# A nanobody against a bacterial DUF4440 protein

The target is a bacterial protein containing a DUF4440 domain, and the sequence used may cover only part of the full protein.

Target sequence: MFFTKNKKNVRTFFLITLFATGMLINATAQNHNSEMEAQIKKVILDAEKAAAERNTEALEQLLHQDYRVIANRFKGSTGTTIMSREMYLDLMEAGKIGGTPYATDFKNILVHDHTATVELLWKANGKAAMHKFLALVQDENNQWKIISDVPVVL

The binder is a nanobody (VHH) of 121 residues.

Starting sequence: QVQLQESGGGLVQPGGSLRLSCAASGRSISDASGSWFRQAPGKEREFVAVAHAEDGPTFYADSVQGRFTVSRDDAKNTVYLQMNSLKPEDTAVYYCAIKVKLPSGRYERYWGQGTQVTVSA

Here is the predicted structure of the unmutated complex.
Amino acid sequence: MFFTKNKKNVRTFFLITLFATGMLINATAQNHNSEMEAQIKKVILDAEKAAAERNTEALEQLLHQDYRVIANRFKGSTGTTIMSREMYLDLMEAGKIGGTPYATDFKNILVHDHTATVELLWKANGKAAMHKFLALVQDENNQWKIISDVPVVL
Amino acid sequence: QVQLQESGGGLVQPGGSLRLSCAASGRSISDASGSWFRQAPGKEREFVAVAHAEDGPTFYADSVQGRFTVSRDDAKNTVYLQMNSLKPEDTAVYYCAIKVKLPSGRYERYWGQGTQVTVSA
């Protein structure tokens, strides 16, 4: 008659322990995501500052080596153009792109593991100028890099 | 190791033309972007033009658009800059640069020693 109570106590202990452990894991994951979001915002804002200054050396450090711009029906065109990282940086050196300071309005940041997607608006003179969808990845040194840019001219 | 030798610079009157050549040795440049930069006395080096590999597009600085033409001959391992309608403001040392993608995915740029272009009456 004395041994049936011990099984209930062990089950109750186990369930409480599992709940507490699960809460700690979730809280740790949420803190890491908040830190990752802050890092991702900084990379994007630094890249925008570099682009506004046409500082291609600084920008090169923030773009993944396989970075691309995917311009679909851009400014009334009928097709899809993929701009390599080299072409993007060379256009900036040539003064064909960049040189404009934008205000950035982050709309959505989704982080999963070593990958992120970002939706943002660029504003100039108080008016929305471009809607952007970005992808970022962490490299082998855990540094966030922008790997794609899908711009929509407004 | 890539070595670059520029040639074709010189003295020319305003409105004249010159053709610069950049001969590469040490490797094929067929998979590399070839570009031209220039540096006037007391100024920073500035971009002039780029010819991308594999029949990729060309781009020009606004100051030379419509007057200069960059081209390449991969069989001769050479990049060219045709400069027409030259102005005194085009006076500079012109540098060739080749940008090569390393196995790591990073880019390395190689520079020539430069060739002087002087546009003077």

Numbering is sequential along each chain and follows no antibody scheme. The target's site centres on a helical stretch from Arg85 to Ala94, together with Ser84 on a strand, Glu60 on another helix, and the loop residues Gln65 and Lys96.

All structures and binding outcomes here are computed, and none comes from an experiment. Each trial edits the running best, which at first is the starting design.

## The CDR2 and CDR3 loops

Trial 1 combines Val50Lys in CDR2 with Lys99Arg and Arg109Asn in CDR3. The starting design cannot be placed reliably on the target, so the old residues have no known partners. The variant ranks worse. Its placement is also uncertain, leaving no contacts to explain the drop.

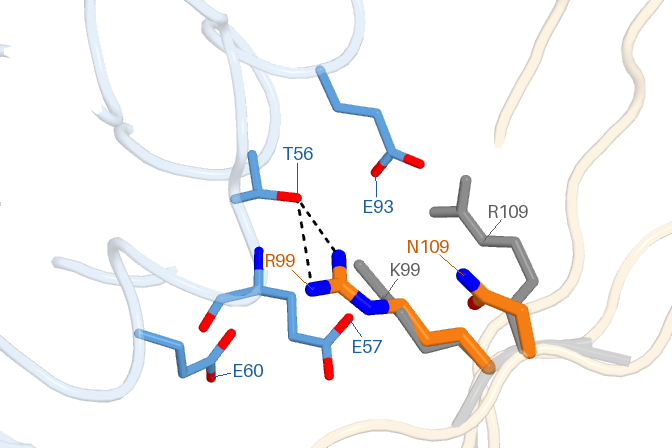
Lys99Arg and Arg109Asn near target Thr56, Glu57, Glu60 and Glu93, with the old binder laid onto the new pose, old side chains in gray, new ones in orange and target residues in blue. In every panel, a dashed line is a polar contact in that particular model; the text counts only contacts that most of the models share.

Trial 2, Phe59Tyr, adds a hydroxyl to a CDR2 ring whose partners are unknown. Predicted affinity falls, and the binding mode stays unresolved.

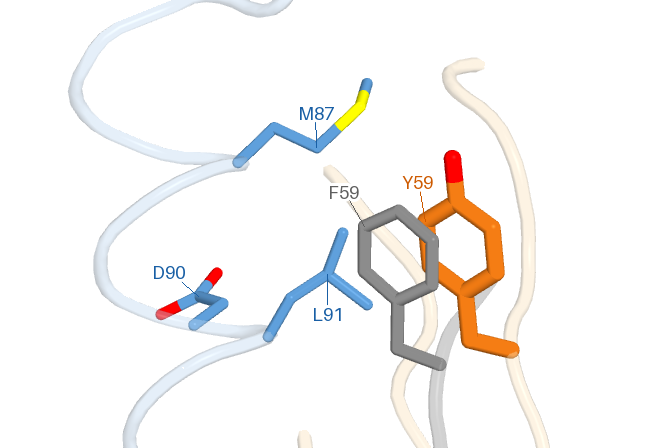
Phe59Tyr with target Met87, Asp90 and Leu91.

In trial 3, Arg109Pro replaces a flexible, charged CDR3 residue that has no assigned contacts. The predicted effect is negative. Proline removes the charge and restricts the backbone, but without a dependable pose neither can be blamed.

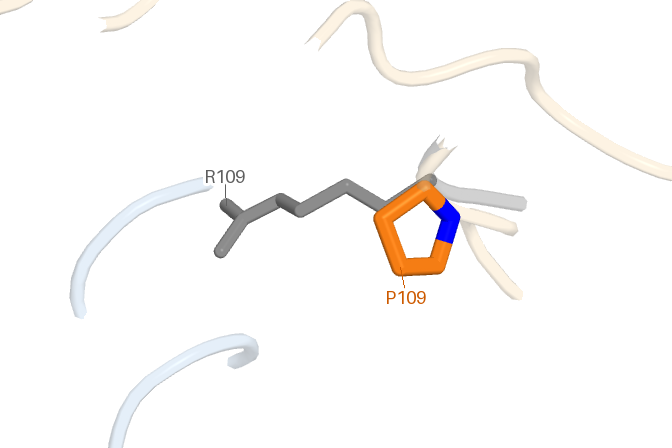
Arg109Pro, with the old binder laid onto the new pose and no target residue close enough to draw.

Trial 4 makes Val50His, putting a polar ring in place of a valine with no established partner. The design ranks about the same and still has no settled position on the target. The starting design remains the running best.

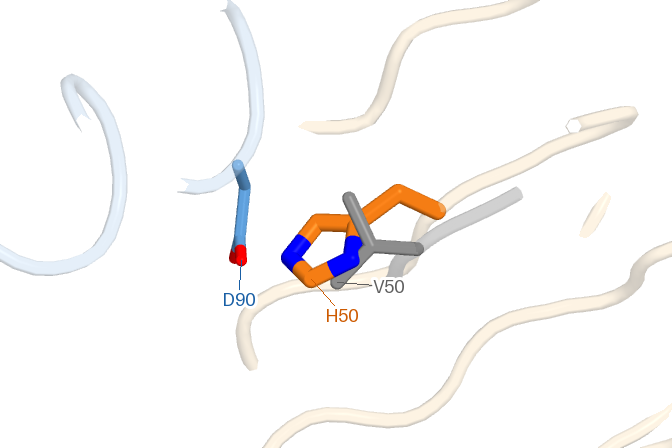
Val50His beside target Asp90.

## Around position 107 in CDR3

Trial 5 brings together Val50Glu, Tyr107Phe and Arg109His, all at positions without defined contacts. The result is inferior by the score. No reliable complex emerges, and the edits' effects cannot be separated.

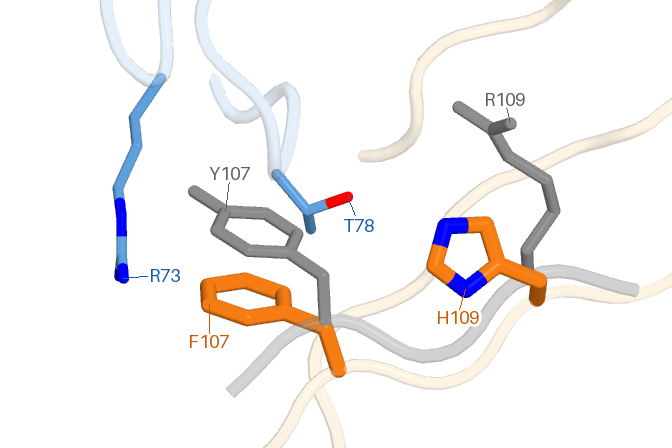
Tyr107Phe and Arg109His with target Arg73 and Thr78, the old binder laid onto the new pose.

Trial 6, Tyr107Leu, exchanges an aromatic residue with no known partner for a smaller aliphatic one. Predicted affinity rises sharply, and this design becomes the running best. The nanobody now has a well-defined pose, in which Leu107 lies against target Glu60, Arg85 and Glu86 and its backbone hydrogen-bonds to Glu60. Although charged at their tips, these target side chains have nonpolar stems. Leucine probably fits among them in a way the longer, flat tyrosine cannot.

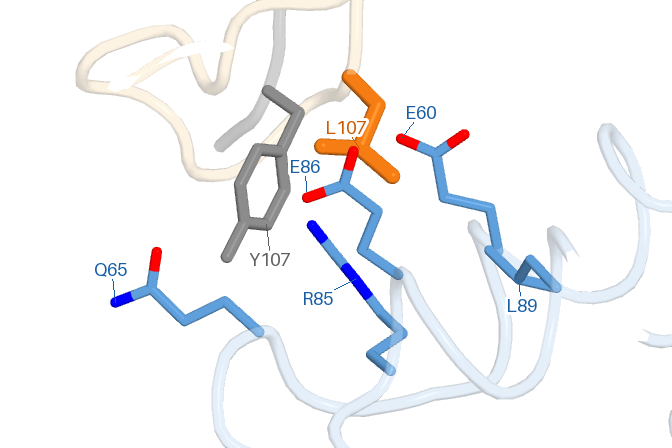
Tyr107Leu among target Glu60, Gln65, Arg85, Glu86 and Leu89.

Trial 7 makes Gly105Ala, Arg106Ser and Leu107Ile. In the running best, Gly105 has a backbone hydrogen bond to target Arg85, Arg106 grazes target Glu60, and Leu107 makes the contacts just described. The variant ranks far worse and loses its defined pose. Any of these neighbouring edits could upset the loop's fit.

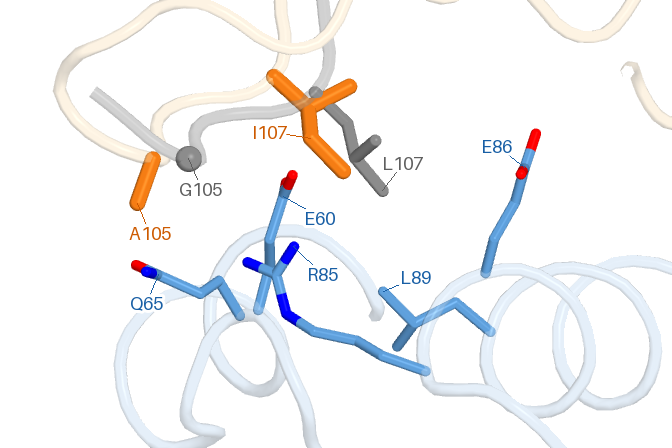
Leu107Ile and Gly105Ala with target Glu60, Gln65, Arg85, Glu86 and Leu89.

Trial 8, Gly105Ser, changes only the glycine whose backbone binds target Arg85. The edit is predicted to be harmful. Serine keeps that bond and also touches and hydrogen-bonds to target Gln65. However, binder Lys101 loses its contact with Gln65 and its salt bridge to target Asp66, and binder Phe59 comes away from target Asp90. A side chain here seems to shift the binder enough to cost more than the new bond is worth.

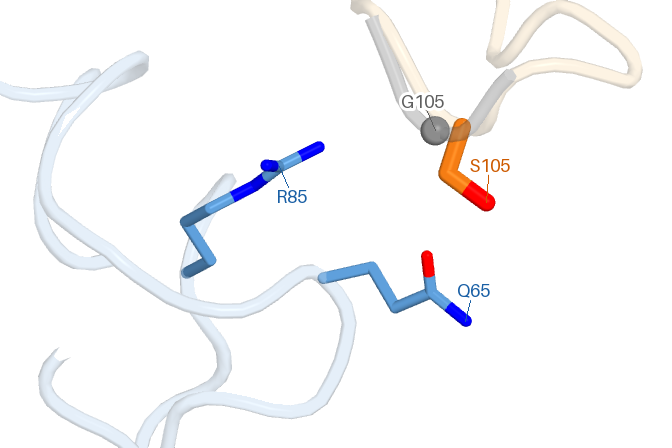
Gly105Ser with target Gln65 and Arg85.

Trial 9 tests Leu107Ile alone, at the residue lying against target Glu60, Arg85 and Glu86. Predicted affinity falls steeply, and the binder can no longer be placed with confidence. Isoleucine matches leucine in size and is similarly nonpolar, but it branches closer to the backbone, so this spot appears to select for shape. This edit alone could account for the loss in trial 7.

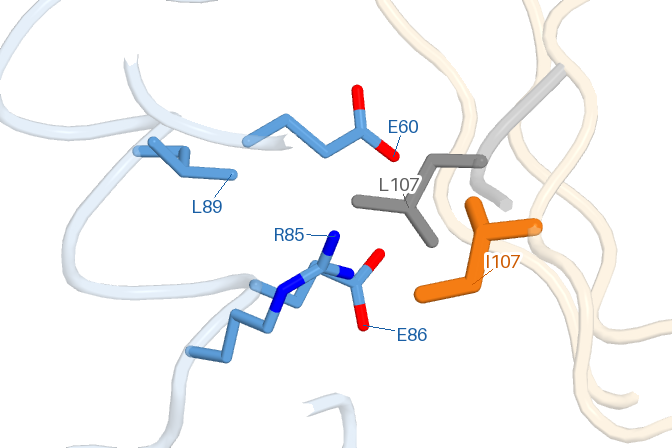
Leu107Ile with target Glu60, Arg85, Glu86 and Leu89.

## The loops along the target helix

Trial 10 combines Val50Tyr, Pro57Trp and Leu107Ala. Val50 only brushes target Asp90, Pro57 rests on target Met87, and Leu107 sits among target Glu60, Arg85 and Glu86. The design is far inferior by the score, with no dependable pose. Trimming the leucine is a plausible cause, though the large new rings in CDR2 could also crowd the helix.

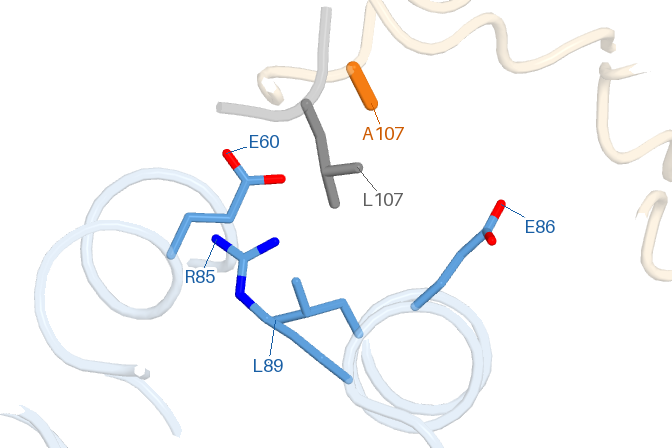
Leu107Ala with target Glu60, Arg85, Glu86 and Leu89.

Trial 11 introduces Val50Asp, Lys101His and Arg106Tyr. Val50 and Arg106 lightly touch target Asp90 and Glu60 respectively, while Lys101 contacts target Gln65 and forms a salt bridge with Asp66. The predicted effect is strongly negative, and the binding mode becomes uncertain. Together the edits remove positive charge and add negative charge near acidic target residues, which may be the reason, though no single edit is isolated.

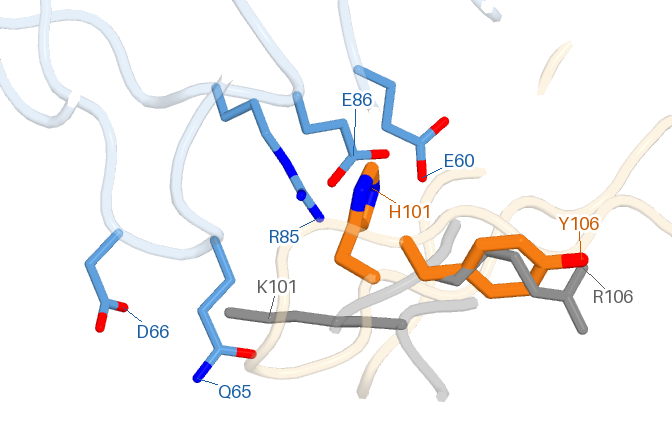
Lys101His and Arg106Tyr with target Glu60, Gln65, Asp66, Arg85 and Glu86, the variant laid onto the earlier design's pose.

Trial 12, Ser33Lys, replaces a CDR1 serine that hydrogen-bonds to target Glu86. The variant ranks much worse and has no reliable pose. Lysine's charge would seem to suit the nearby target Glu86 and Asp90, so the likelier problem is too little room for its long side chain.

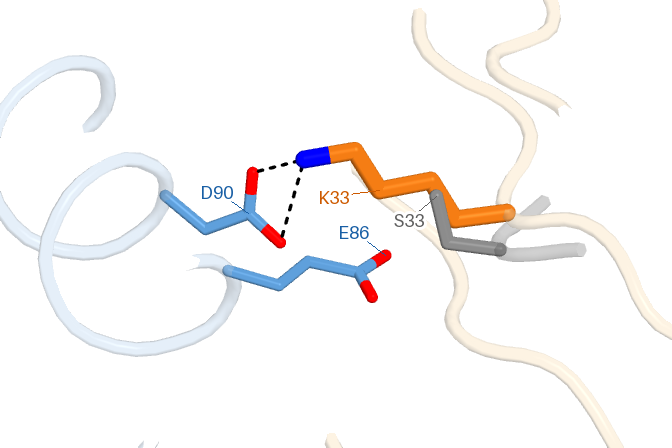
Ser33Lys with target Glu86 and Asp90.

Trial 13 makes Val50Thr, Ala53Pro and Val100Ala. Val50 grazes target Asp90, and the other two residues have no consistent contact with the target. Predicted affinity rises, and all three edits are carried forward. Thr50 lightly touches target Asp90 and Glu93, while Pro53 and Ala100 still lack steady partners.

Contacts also shift elsewhere. Binder Ser33 moves its hydrogen bond from target Glu86 to Asp90, binder Phe59 reaches target Ala94, and binder Lys101 comes near the like-charged target Arg85. Binder His52 and Lys99 stop packing against target Asp90 and Glu86 respectively. The gain may reflect a better seating on the helix, but it cannot be credited to any one edit.

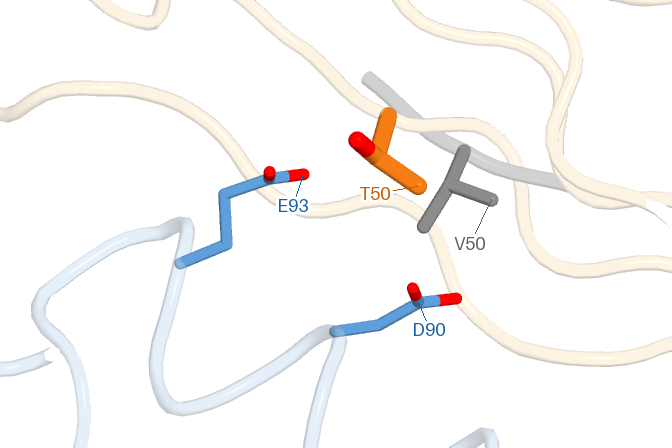
Val50Thr with target Asp90 and Glu93.

Trial 14, Arg109His, changes an arginine that forms a salt bridge with target Glu93. It is predicted to be very harmful. Histidine, shorter and mostly uncharged, makes no lasting contact with the target. Binder Lys99 pairs with Glu93 instead, apparently without making up for the arginine's reach and charge.

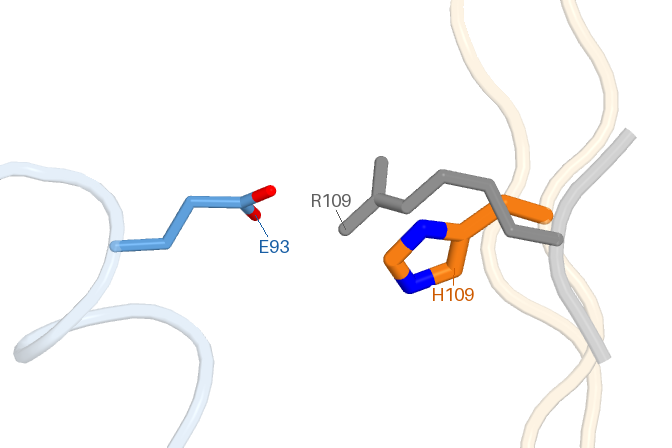
Arg109His with target Glu93.

Trial 15 combines Ser33Lys, Phe59Gly and Gly105Asp. Ser33 hydrogen-bonds to target Asp90, Phe59 covers target Met87, Asp90, Leu91 and Ala94, and the backbone of Gly105 bonds to target Gln65 and Arg85. Predicted affinity drops a long way, and the pose is no longer well defined. Ser33Lys was damaging by itself earlier, and removing a broad aromatic contact or adding a side chain at 105 could each add to the loss.

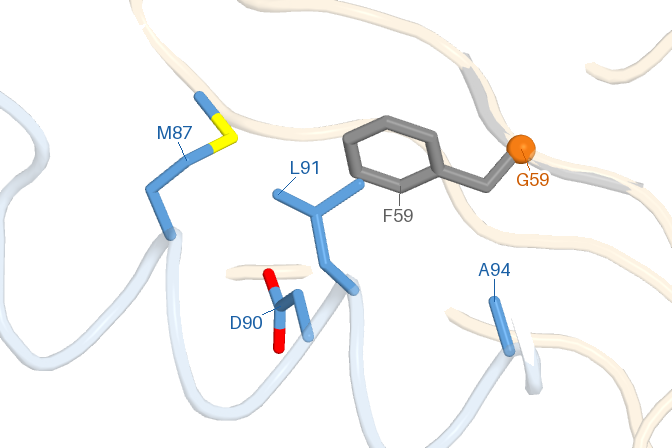
Phe59Gly with target Met87, Asp90, Leu91 and Ala94, the variant laid onto the earlier design's pose.

## CDR2 near target Met87 and Asp90

Trial 16, Pro57Ala, removes a proline ring that rests on target Met87. The design ranks better and becomes the running best. Alanine makes only slight contact with Met87, but binder Glu54 gains a hydrogen bond to target Ser84, while also approaching the like-charged target Glu86. Freeing the backbone may let CDR2 settle into a position worth more than the lost packing.

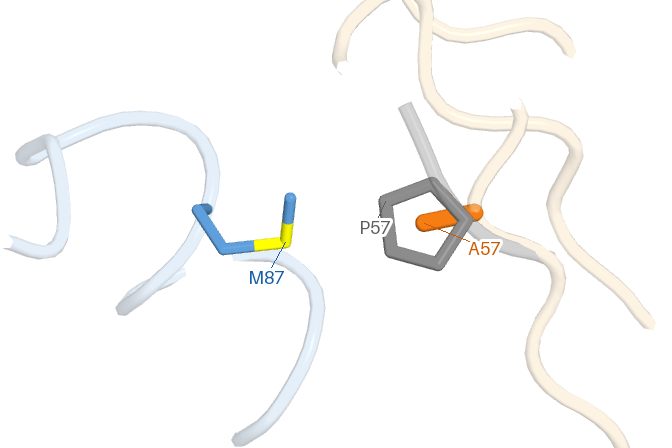
Pro57Ala with target Met87.

Trial 17, Thr50Ala, shortens a residue in light contact with target Asp90 and Glu93. The variant is inferior by the score and is not kept. Ala50 has no steady partner. Binder Ala57 now packs against target Met87 and binder Glu54 moves away from target Glu86, yet these apparently favorable shifts do not compensate. Threonine may help by filling space and offering a polar group beside the acids.

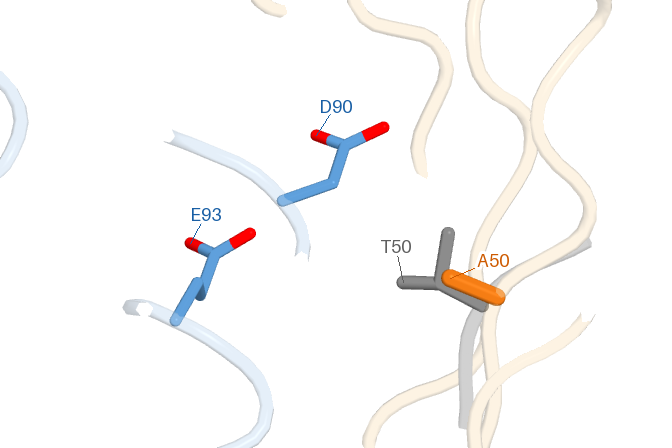
Thr50Ala with target Asp90 and Glu93.

## The best design and what the target favors

The overall best is the design from trial 16, carrying Val50Thr, Ala53Pro, Pro57Ala, Val100Ala and Tyr107Leu. It ranks far better than the start, and its interface is predicted with confidence.

Final sequence: QVQLQESGGGLVQPGGSLRLSCAASGRSISDASGSWFRQAPGKEREFVATAHPEDGATFYADSVQGRFTVSRDDAKNTVYLQMNSLKPEDTAVYYCAIKAKLPSGRLERYWGQGTQVTVSA

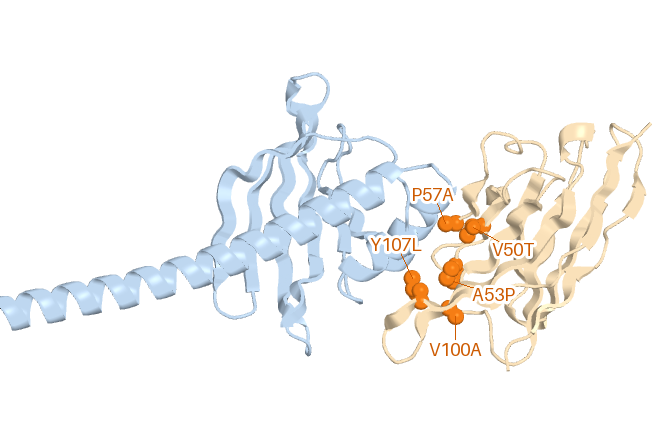
The whole final complex, with the target in pale blue, the binder in pale orange and side chains that differ from the start as orange spheres.

The predictions most clearly favor leucine at binder position 107, packed against target Glu60 and Arg85 with its backbone bonded to Glu60. Nearby, they favor glycine at 105, whose backbone bonds to target Gln65 and Arg85.

Along the helix, they favor polar and basic binder side chains of the right length for the target's acids. Arg109 pairs with target Glu93, while the small Ser33, together with His52 and Lys99, engages target Asp90. Binder Phe59 covers the largely nonpolar patch of target Met87, Leu91 and Ala94. Elsewhere in CDR2, threonine is preferred to alanine at 50, and alanine to proline at 57, the latter accompanied by a bond from binder Glu54 to target Ser84.

The framework adds contacts that no trial tests. Binder Phe37 lies against target Glu93 and binder Phe47 against target Ala94, while target Lys96 meets the backbone of binder Tyr60 and forms a salt bridge with binder Asp62.

The predictions argue against tyrosine or isoleucine at 107, serine at 105, lysine at 33 and histidine at 109. On this target, they favor a close fit in shape, and an extra hydrogen bond or a complementary charge does not by itself ensure higher predicted affinity.